# A nanobody at the Lys50 face of a type VI secretion protein

Lys50 is the residue to find first on this target. It is a positively charged side chain on a helix, with Tyr49, Ile53 and Tyr54 close by in the sequence and a run of acids (Asp80, Asp82, Asp83) in a loop that also borders the site. A binder here has to satisfy a charge, cover greasy and aromatic surface, and cope with the acidic loop, all within one small footprint.

The target is a type VI secretion protein from Bacillota, and the sequence used may be only one domain of it.

Target sequence: MQNVIDQMEVQEFKKRNWKILGIINILSPSYHKLDSIYDVLKNDDRGTYKDYIYSVNFLVQEKYINIRNSASHKYEDLADCDDYSELEANLSSKGTRLLKGNIIDDMVTG

The binder is a nanobody (VHH), a single antibody domain that reaches its target mostly through three loops, CDR1 to CDR3. Numbering runs straight along each chain as shown, not by an antibody scheme.

Starting binder: QVQLAETGGGLVQPGGARTLSCAASESILKFFSIGWYRQAPGKPRELVAEILKGGRTYYGDSLKGRFTISRDNAANTVNLQMNNLAPEDTALYYCNAQQFVGAGLIQYWGQGTQVTVSS

The two are predicted to dock like this:
């Protein structure tokens, strides 16, 4: 029972990652606030806001999306961020290659 | 050997108030973001409030103005003050500690404390 639940959570993480990339791709090349992206995502995803932030961090660390402070336009690590509402993201070239199938990542699946 | 211990749950009348406390080690409070989540039967788990290690706070959309998260460094707790409670606030409330490590996450969950709002 617990192993089945754990597998379902991994599948939801993979799907969430794909959904986030898809949303950012539609909005590209412009940067968009993380909160705006979340507003779209939460209509299709049952994860918590923390699940969303976890996925965003994964996508930033894997370089699939670029992230910056919306006022300074400088990179800000989510681990050190004081206010997530200050952050915005766009799609990187690596993220584009992932969506087009040129990169395979088993943690990002549609 | 990290443990999170929730206290403060129980029965409360509509319109009432309650403070939940999450006890954590000094090192957890220093290096982790601490959050409160809740899950009502048949509903997805949702973020109630989070306090980042730098002190900034976030709240779930429907909870604005009624709930306050705060850190008490002297007591080594993160507290959730809940005001004007209604039946829809009935849920199992969990404390969570999270720290990003590269692309991964170290996290710990408490066992949860039940809050039941009924007349």
């Amino acid at each position: 029972m617990q192993n089945v639940i754990d597998q379902m959570e991994v599948q939801e993480f993979k799907k969430r990652n794909w959904k986030i990339l898809g949303i950012i791709n539609i909005l590209s090349p412009s940067y968009h606030k993380l909160d705006s992206i979340y507003d779209v995502l939460k209509n299709d995803d049952r994860g918590t806001y923390k699940d969303y932030i976890y996925s965003v961090n994964f996508l930033v660390q894997e370089k699939y999306i670029n992230i910056r402070n919306s006022a300074s336009h400088k990179y800000e690590d989510l681990a050190d961020c004081d206010d997530y509402s200050e952050l915005e993201a766009n799609l990187s070239s690596k993220g584009t290659r992932l969506l087009k199938g040129n990169i395979i990542d088993d943690m990002v699946t549609g | 050997q990290v443990q999170l211990a929730e206290t403060g749950g129980g029965l409360v009348q509509p319109g009432g108030a309650r403070t939940l406390s999450c006890a954590a080690s000094e090192s957890i409070l220093k290096f982790f973001s601490i959050g409160w989540y809740r899950q009502a039967p048949g509903k997805p788990r949702e973020l109630v409030a989070e306090i980042l290690k730098g002190g900034r706070t976030y709240y779930g959309d429907s909870l604005k103005g009624r709930f306050t998260i705060s850190r008490d460094n002297a007591a080594n707790t993160v507290n959730l003050q809940m005001n004007n409670l209604a039946p829809e606030d009935t849920a199992l409330y969990y404390c969570n500690a999270q720290q990003f490590v590269g692309a991964g996450l170290i996290q710990y969950w408490g066992q949860g404390t039940q809050v039941t709002v009924s007349s």

All structures and outcomes here are computed: each outcome is a predicted change in binding, and nothing was measured.

In the starting model, binder Glu50 formed a salt bridge with target Lys50, and binder Gln98 hydrogen-bonded to the same lysine. Binder Phe100, in CDR3, lay against target Ile53, Tyr54, Asn57, Leu78 and Ala79. CDR2 covered the acidic loop and Tyr84. Each trial below was compared with the parent, meaning the best design up to that point.

## CDR2 and CDR3 across the helix and the acidic loop

Trial 1 made two swaps: lysine in place of Leu52 in CDR2, and leucine in place of Phe100 in CDR3. Together they were predicted likely to disfavor complex formation, so the parent was kept. Leu52 had rested on target Tyr84, while Phe100 had covered the broad patch from Ile53 to Ala79. The model gave no reliable placement for either new side chain. A charged lysine probably suits an aromatic neighbor less well than leucine does, but the trial could not separate the two swaps.

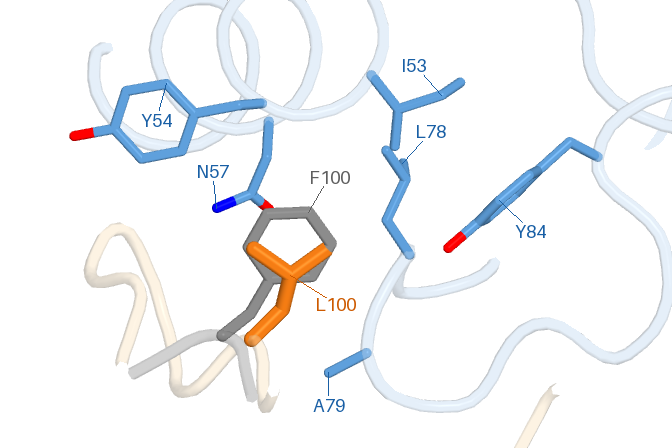
Leucine in place of binder Phe100, laid onto the parent's pose, near target Ile53, Tyr54, Asn57 and Leu78; the old side chain is gray, the new one orange and the target's residues blue. Here and below, any dashes link polar atoms that lie close in one sampled model; the text goes by what most predictions agree on, which may be fewer bonds.

Trial 2 put glutamine in place of Ala103, in CDR3. Predicted binding of the target by this binder deteriorated after the swap, and the parent stayed in place. Ala103 had made a small contact with target Gln61. Glutamine is both larger and more polar, and a likely reason for the loss is that there was little room for the extra bulk. Its own contacts could not be modelled with confidence.

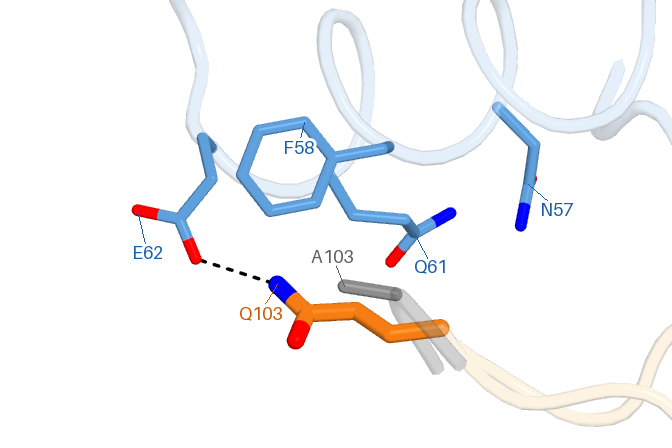
Glutamine in place of binder Ala103, near target Asn57, Phe58 and Gln61.

Trial 3 combined leucine in place of Lys53, in CDR2, with isoleucine in place of Ala103. The double variant showed poorer predicted binding and was not carried forward. The Lys53 side chain had hydrogen-bonded to the backbone of target Ala79, and Ala103 had again sat on Gln61. Leucine's side chain cannot hydrogen-bond, so that link at least would have been lost. How much each swap contributed is unknown, and neither new residue had a dependable pose.

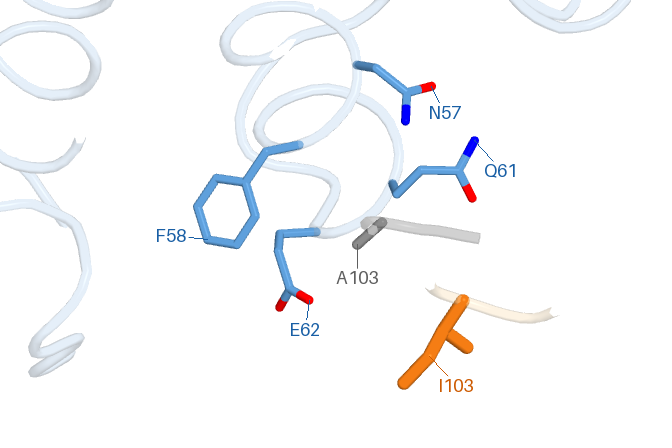
Isoleucine in place of binder Ala103, laid onto the parent's pose, near target Asn57, Phe58 and Gln61.

Trial 4 put aspartate in place of Arg56, in CDR2. This swap was predicted likely to disfavor complex formation, and the parent remained unchanged. Arg56 had lain against target Asp83, a natural partner for a positive charge. Aspartate reverses that charge beside an acidic loop, so repulsion is the probable cause, although the new side chain's position was not resolved.

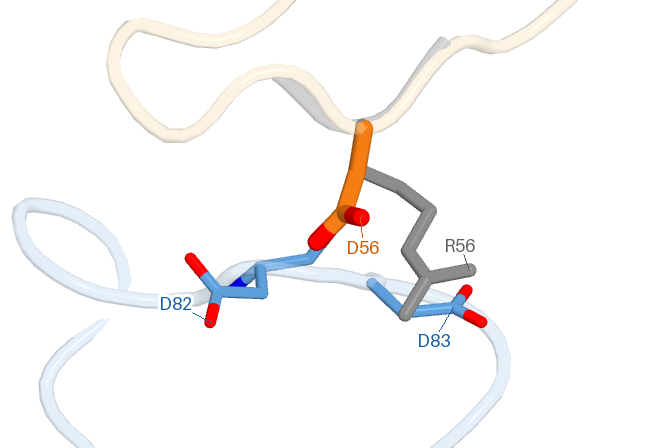
Aspartate in place of binder Arg56, laid onto the parent's pose, near target Asp82 and Asp83.

Trial 5 made two CDR3 swaps: lysine in place of Gln98 and leucine in place of Phe100. Predicted binding of the target by this binder deteriorated with the pair, and the parent was retained. Gln98 had both hydrogen-bonded to target Lys50 and packed along it. Lysine there would set two positive charges near each other, which may have hurt. The change at Phe100 came along with it, however, and the model placed neither side chain securely.

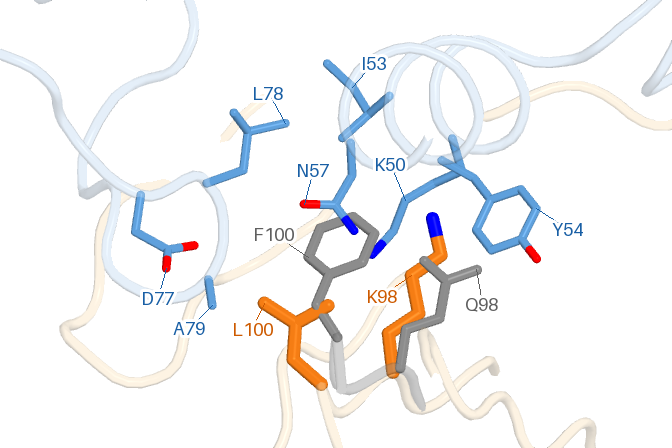
Lysine in place of binder Gln98 and leucine in place of binder Phe100, laid onto the parent's pose, near target Lys50, Tyr54, Asn57 and Leu78.

Trial 6 put tyrosine in place of Phe100 and threonine in place of Gly104, also in CDR3. The double variant showed poorer predicted binding, so the parent did not change. Phe100 had covered Ile53, Tyr54, Asn57, Leu78 and Ala79 on the target, and Gly104 had only grazed Tyr54 and Asn57. Tyrosine keeps the ring but adds a polar hydroxyl, which may fit a largely greasy patch less well. Without a trustworthy pose, the share owed to threonine stayed open.

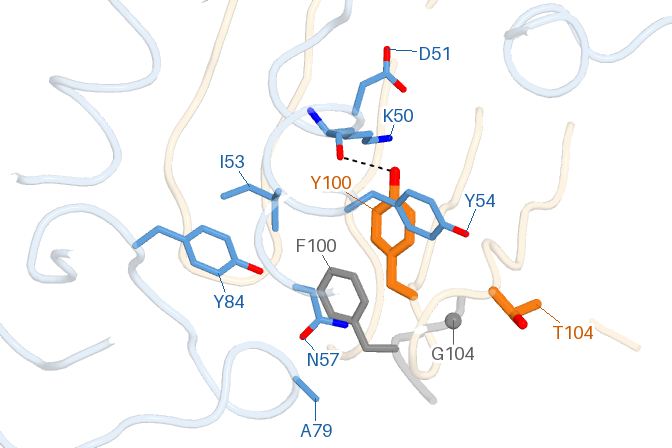
Tyrosine in place of binder Phe100 and threonine in place of binder Gly104, near target Ile53, Tyr54, Asn57 and Ala79.

## Tyr54 and the tip of CDR3

Trial 7 put leucine in place of Phe100 and phenylalanine in place of Leu105, a CDR3 residue resting on target Tyr54. Together the two swaps were predicted likely to favor complex formation, and the variant became the new parent. Leu100 still covered Tyr54, Asn57, Leu78 and Ala79 but gave up Ile53, while Phe105 kept its place on Tyr54. Elsewhere, binder Ser33 now touched Lys50 and Leu52 touched Tyr49, though Gln98 lost its hydrogen bond to Lys50. Both new side chains are nonpolar, in keeping with the surface they cover; the gain belongs to the pair.

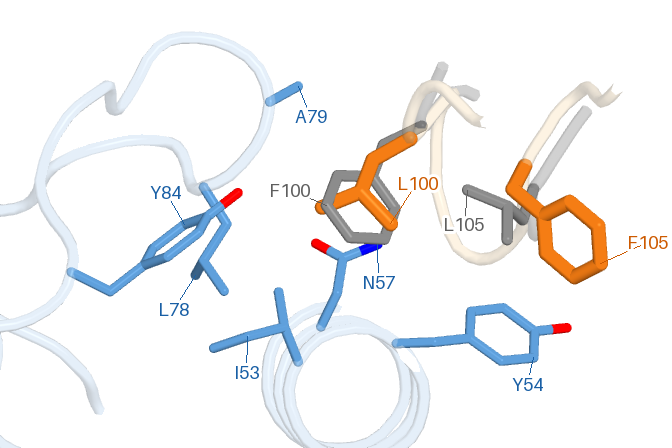
Leucine in place of binder Phe100 and phenylalanine in place of binder Leu105, near target Tyr54, Asn57, Leu78 and Ala79.

## CDR2 over Tyr49, Tyr84 and Lys50

Trial 8 put lysine in place of Leu52, this time alone. Predicted binding of the target by this binder deteriorated sharply, and the parent stood. In this parent, Leu52 rested on both Tyr49 and Tyr84 of the target. Exchanging a greasy side chain for a charged one beside two aromatic residues, with Lys50 close by, is a plausible cause. The lysine itself had no reliable pose.

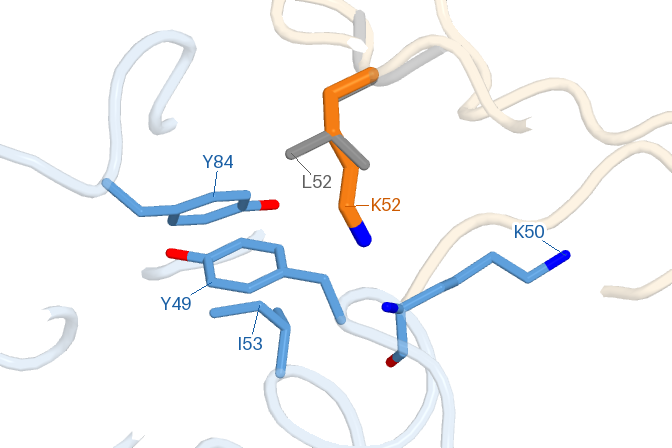
Lysine in place of binder Leu52, laid onto the parent's pose, near target Tyr49, Lys50 and Tyr84.

Trial 9 put proline in place of Arg56 and lysine in place of Gln98. The double variant showed far poorer predicted binding and was set aside. Arg56 had by now formed a salt bridge with target Asp35, and Gln98 had packed on Lys50. Proline carries no charge and could not keep that salt bridge, while lysine again brought a positive charge towards Lys50. Either change could account for the drop, and the new contacts were not resolved.

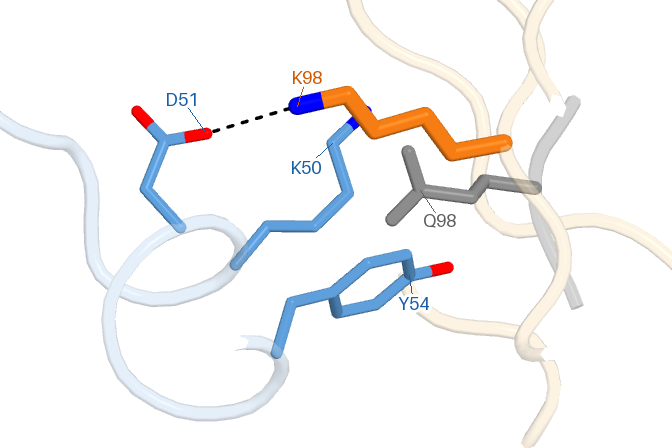
Lysine in place of binder Gln98, near target Lys50, Asp51 and Tyr54.

Trial 10 put glutamate in place of Tyr58, at the far end of CDR2. The swap was predicted likely to favor complex formation, and the glutamate was carried forward. Tyr58 had only packed on target Tyr49. Glu58 kept that contact, added Thr48, and hydrogen-bonded to Tyr38 and to the backbone of Tyr49. Around it, Leu52 came to rest on Lys50, Lys53 formed a salt bridge with Asp82, and the backbone of Gln98 hydrogen-bonded to Tyr54. A smaller, negatively charged side chain seems to suit this polar stretch near Lys50.

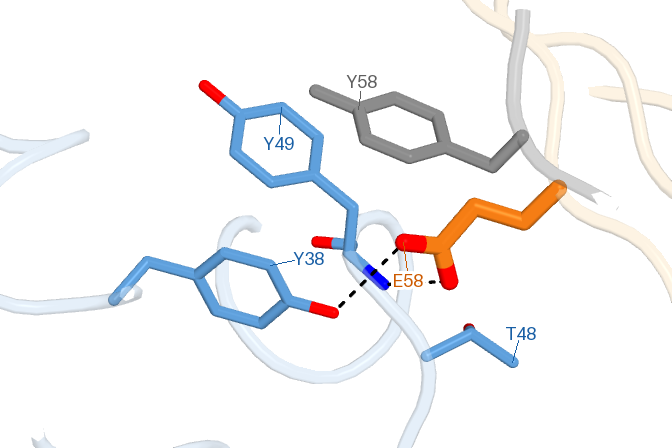
Glutamate in place of binder Tyr58, near target Tyr38, Thr48 and Tyr49.

## CDR1 and CDR3 around Lys50 and Tyr54

Trial 11 put arginine in place of Leu29, in CDR1, and leucine in place of Phe105, returning that position to its starting residue. Predicted binding of the target by this binder improved greatly, and the double variant became the parent. Neither Leu29 nor Arg29 held a steady contact with the target, and position 105 rested on Tyr54 before and after. The visible gain was at binder Phe32, which now packed on Lys50, Ile53 and Tyr54. Some contacts were lost: Ser33 packing on Lys50, a salt bridge from Arg45 to Glu9, and a hydrogen bond from Glu50 to Thr48. The contacts do not show which swap mattered, or why the gain was so large.

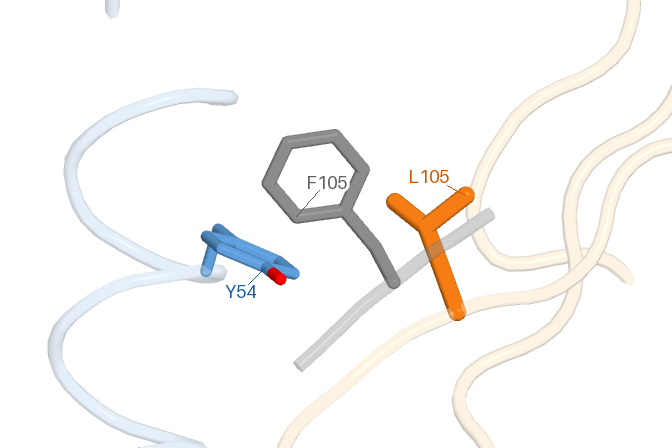
Leucine in place of binder Phe105, near target Tyr54.

Trial 12 put tyrosine in place of Phe32 and isoleucine in place of Leu105. The double variant showed essentially unchanged predicted binding, so the parent was kept. Tyr32 stayed on Lys50 and Ile53 and hydrogen-bonded to the backbone of Lys50, but it no longer packed on Tyr54. Ile105 covered Tyr54 as leucine had. The new hydrogen bond may have offset the lost packing.

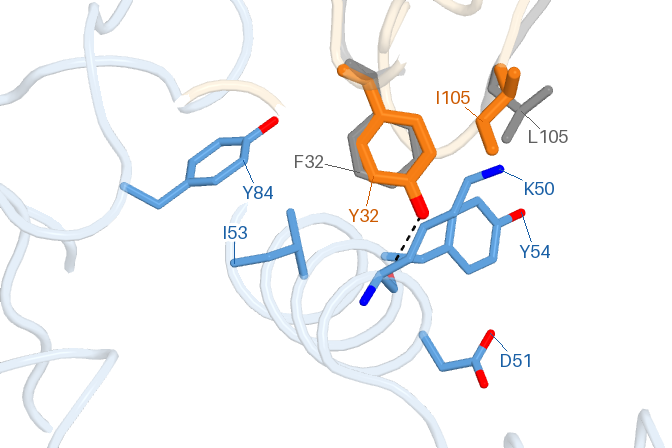
Tyrosine in place of binder Phe32 and isoleucine in place of binder Leu105, near target Lys50, Ile53 and Tyr54.

## From Glu58 to Gly104

Trial 13 put leucine in place of Glu58 and arginine in place of Gly102, in CDR3. The pair was predicted likely to disfavor complex formation, and the parent was unaltered. Glu58 had packed on Thr48 and hydrogen-bonded to the backbone of Lys50; Leu58 packed on Lys50 but could not replace that hydrogen bond. The backbone of Gly102 had hydrogen-bonded to Asn57, a role that passed to neighboring Val101, while Arg102 lay on Gln61. Ala103 lost its contacts with Phe58 and Gln61. The two swaps cannot be told apart.

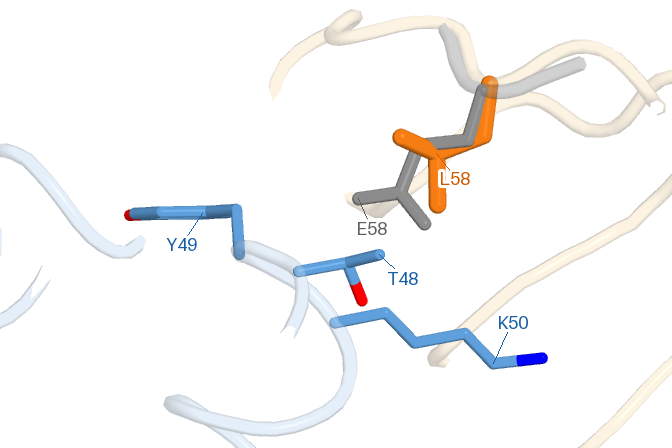
Leucine in place of binder Glu58, near target Thr48, Tyr49 and Lys50.

Trial 14 put methionine in place of Phe32. Predicted binding of the target by this binder remained comparable, and phenylalanine was retained. Met32 held on to Lys50 and Ile53 and exchanged Tyr54 for Tyr84. Gln98 gained packing on Lys50, while Glu58 lost its contacts with Thr48 and the Lys50 backbone. Methionine is also large and nonpolar, which probably explains why it was tolerated.

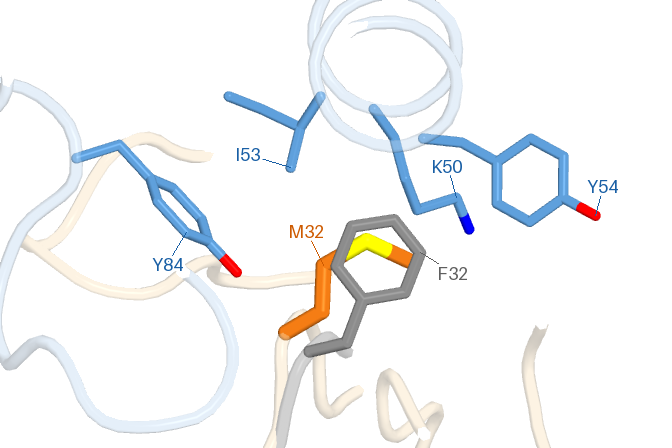
Methionine in place of binder Phe32, near target Lys50, Ile53, Tyr54 and Tyr84.

Trial 15 put tryptophan in place of Glu50 and arginine in place of Gly104. The double variant showed poorer predicted binding, and the parent held. Trp50 still packed on Lys50, but the salt bridge was gone, and an uncharged ring cannot restore it. Arg104 did no more than graze target Met1. Glu58 also lost its hydrogen bond to the Lys50 backbone, and Leu100 its contact with Leu78. The missing charge pair is the likeliest reason, though Arg104 may have contributed.

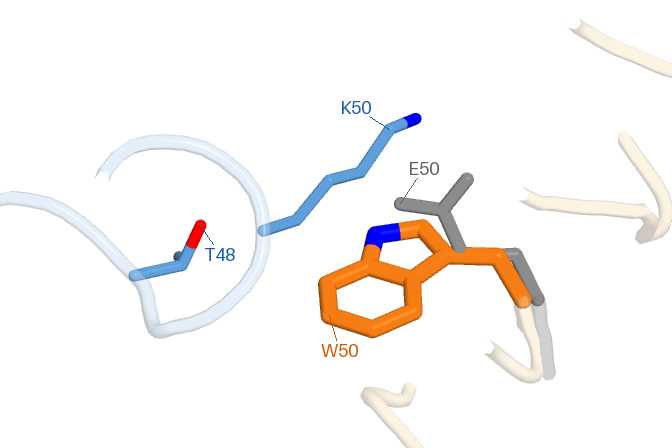
Tryptophan in place of binder Glu50, near target Thr48 and Lys50.

Trial 16 put glutamate in place of Phe32 and serine in place of Gly104. Together they were predicted likely to disfavor complex formation, by a wide margin, and the parent was left as it was. Glu32 kept only Lys50, giving up Ile53 and Tyr54, and Ser104 made no lasting contact. Glu58 and Leu100 lost contacts as well. A charged side chain is probably a poor match for Ile53 and Tyr54, even with Lys50 alongside, but the serine swap clouds the reading.

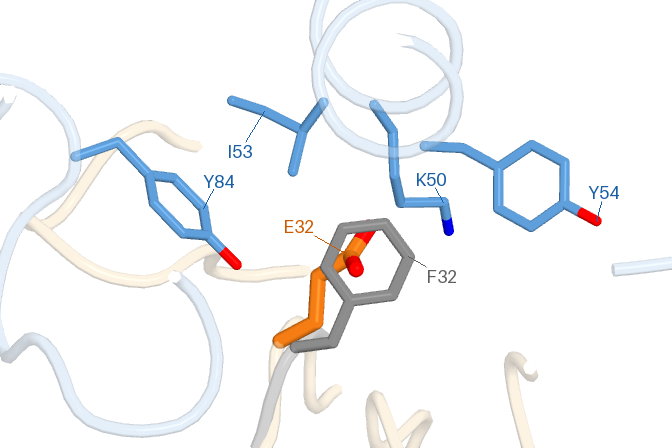
Glutamate in place of binder Phe32, near target Lys50, Ile53, Tyr54 and Tyr84.

## The final complex

The best design overall was the parent set in trial 11. It differs from the start by arginine at 29, glutamate at 58 and leucine at 100, and its predicted binding was far better than the starting design's.

Final binder: QVQLAETGGGLVQPGGARTLSCAASESIRKFFSIGWYRQAPGKPRELVAEILKGGRTEYGDSLKGRFTISRDNAANTVNLQMNNLAPEDTALYYCNAQQLVGAGLIQYWGQGTQVTVSS

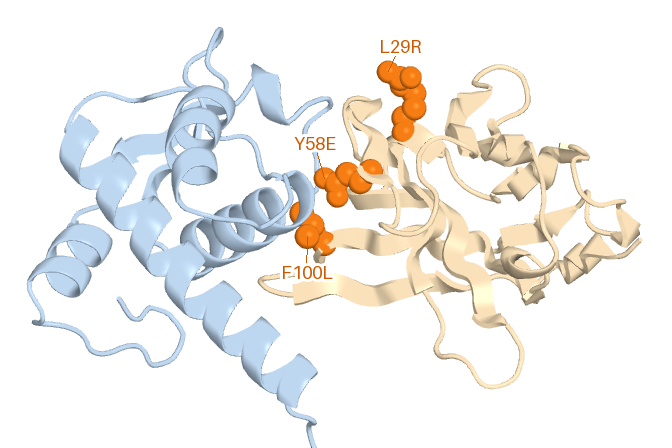
The whole final complex, with the target in pale blue, the binder in pale orange, and the side chains that differ from the start as orange spheres.

## What this target wants from a binder

The predictions favored a negative charge facing target Lys50. Glu50 supplied it through a salt bridge, and Gln98 added a hydrogen bond. Tryptophan at 50 fared worse, and so did lysine at 98 on both occasions, although each came with another swap.

Beside that charge, the site favored a large, mostly nonpolar side chain at position 32, over Ile53 and Tyr54. Phenylalanine and methionine were about equal, as was tyrosine when paired with isoleucine at 105; glutamate, paired with serine at 104, did badly. Position 52 also favored a greasy residue, and lysine there is best avoided, since it lost both alone and in company.

In CDR2, glutamate at 58 was preferred to tyrosine, and probably to leucine. Position 56 favored arginine, which can pair with Asp35; aspartate was unfavorable there, and proline looked doubtful. Lys53 reached the backbone of the acidic loop, but its replacement was never tried alone.

In CDR3, nonpolar residues suited positions 100 and 105. Leucine at 100 worked in the later designs yet had lost when paired with either lysine, so its value may depend on its surroundings. Leucine, isoleucine and phenylalanine all covered Tyr54 from position 105. Alanine was favored at 103, where glutamine alone did worse. Glycine at 102 and 104 looks worth keeping, though larger residues there were tried only alongside other swaps. The benefit of arginine at 29, which touched nothing steadily, remains unexplained.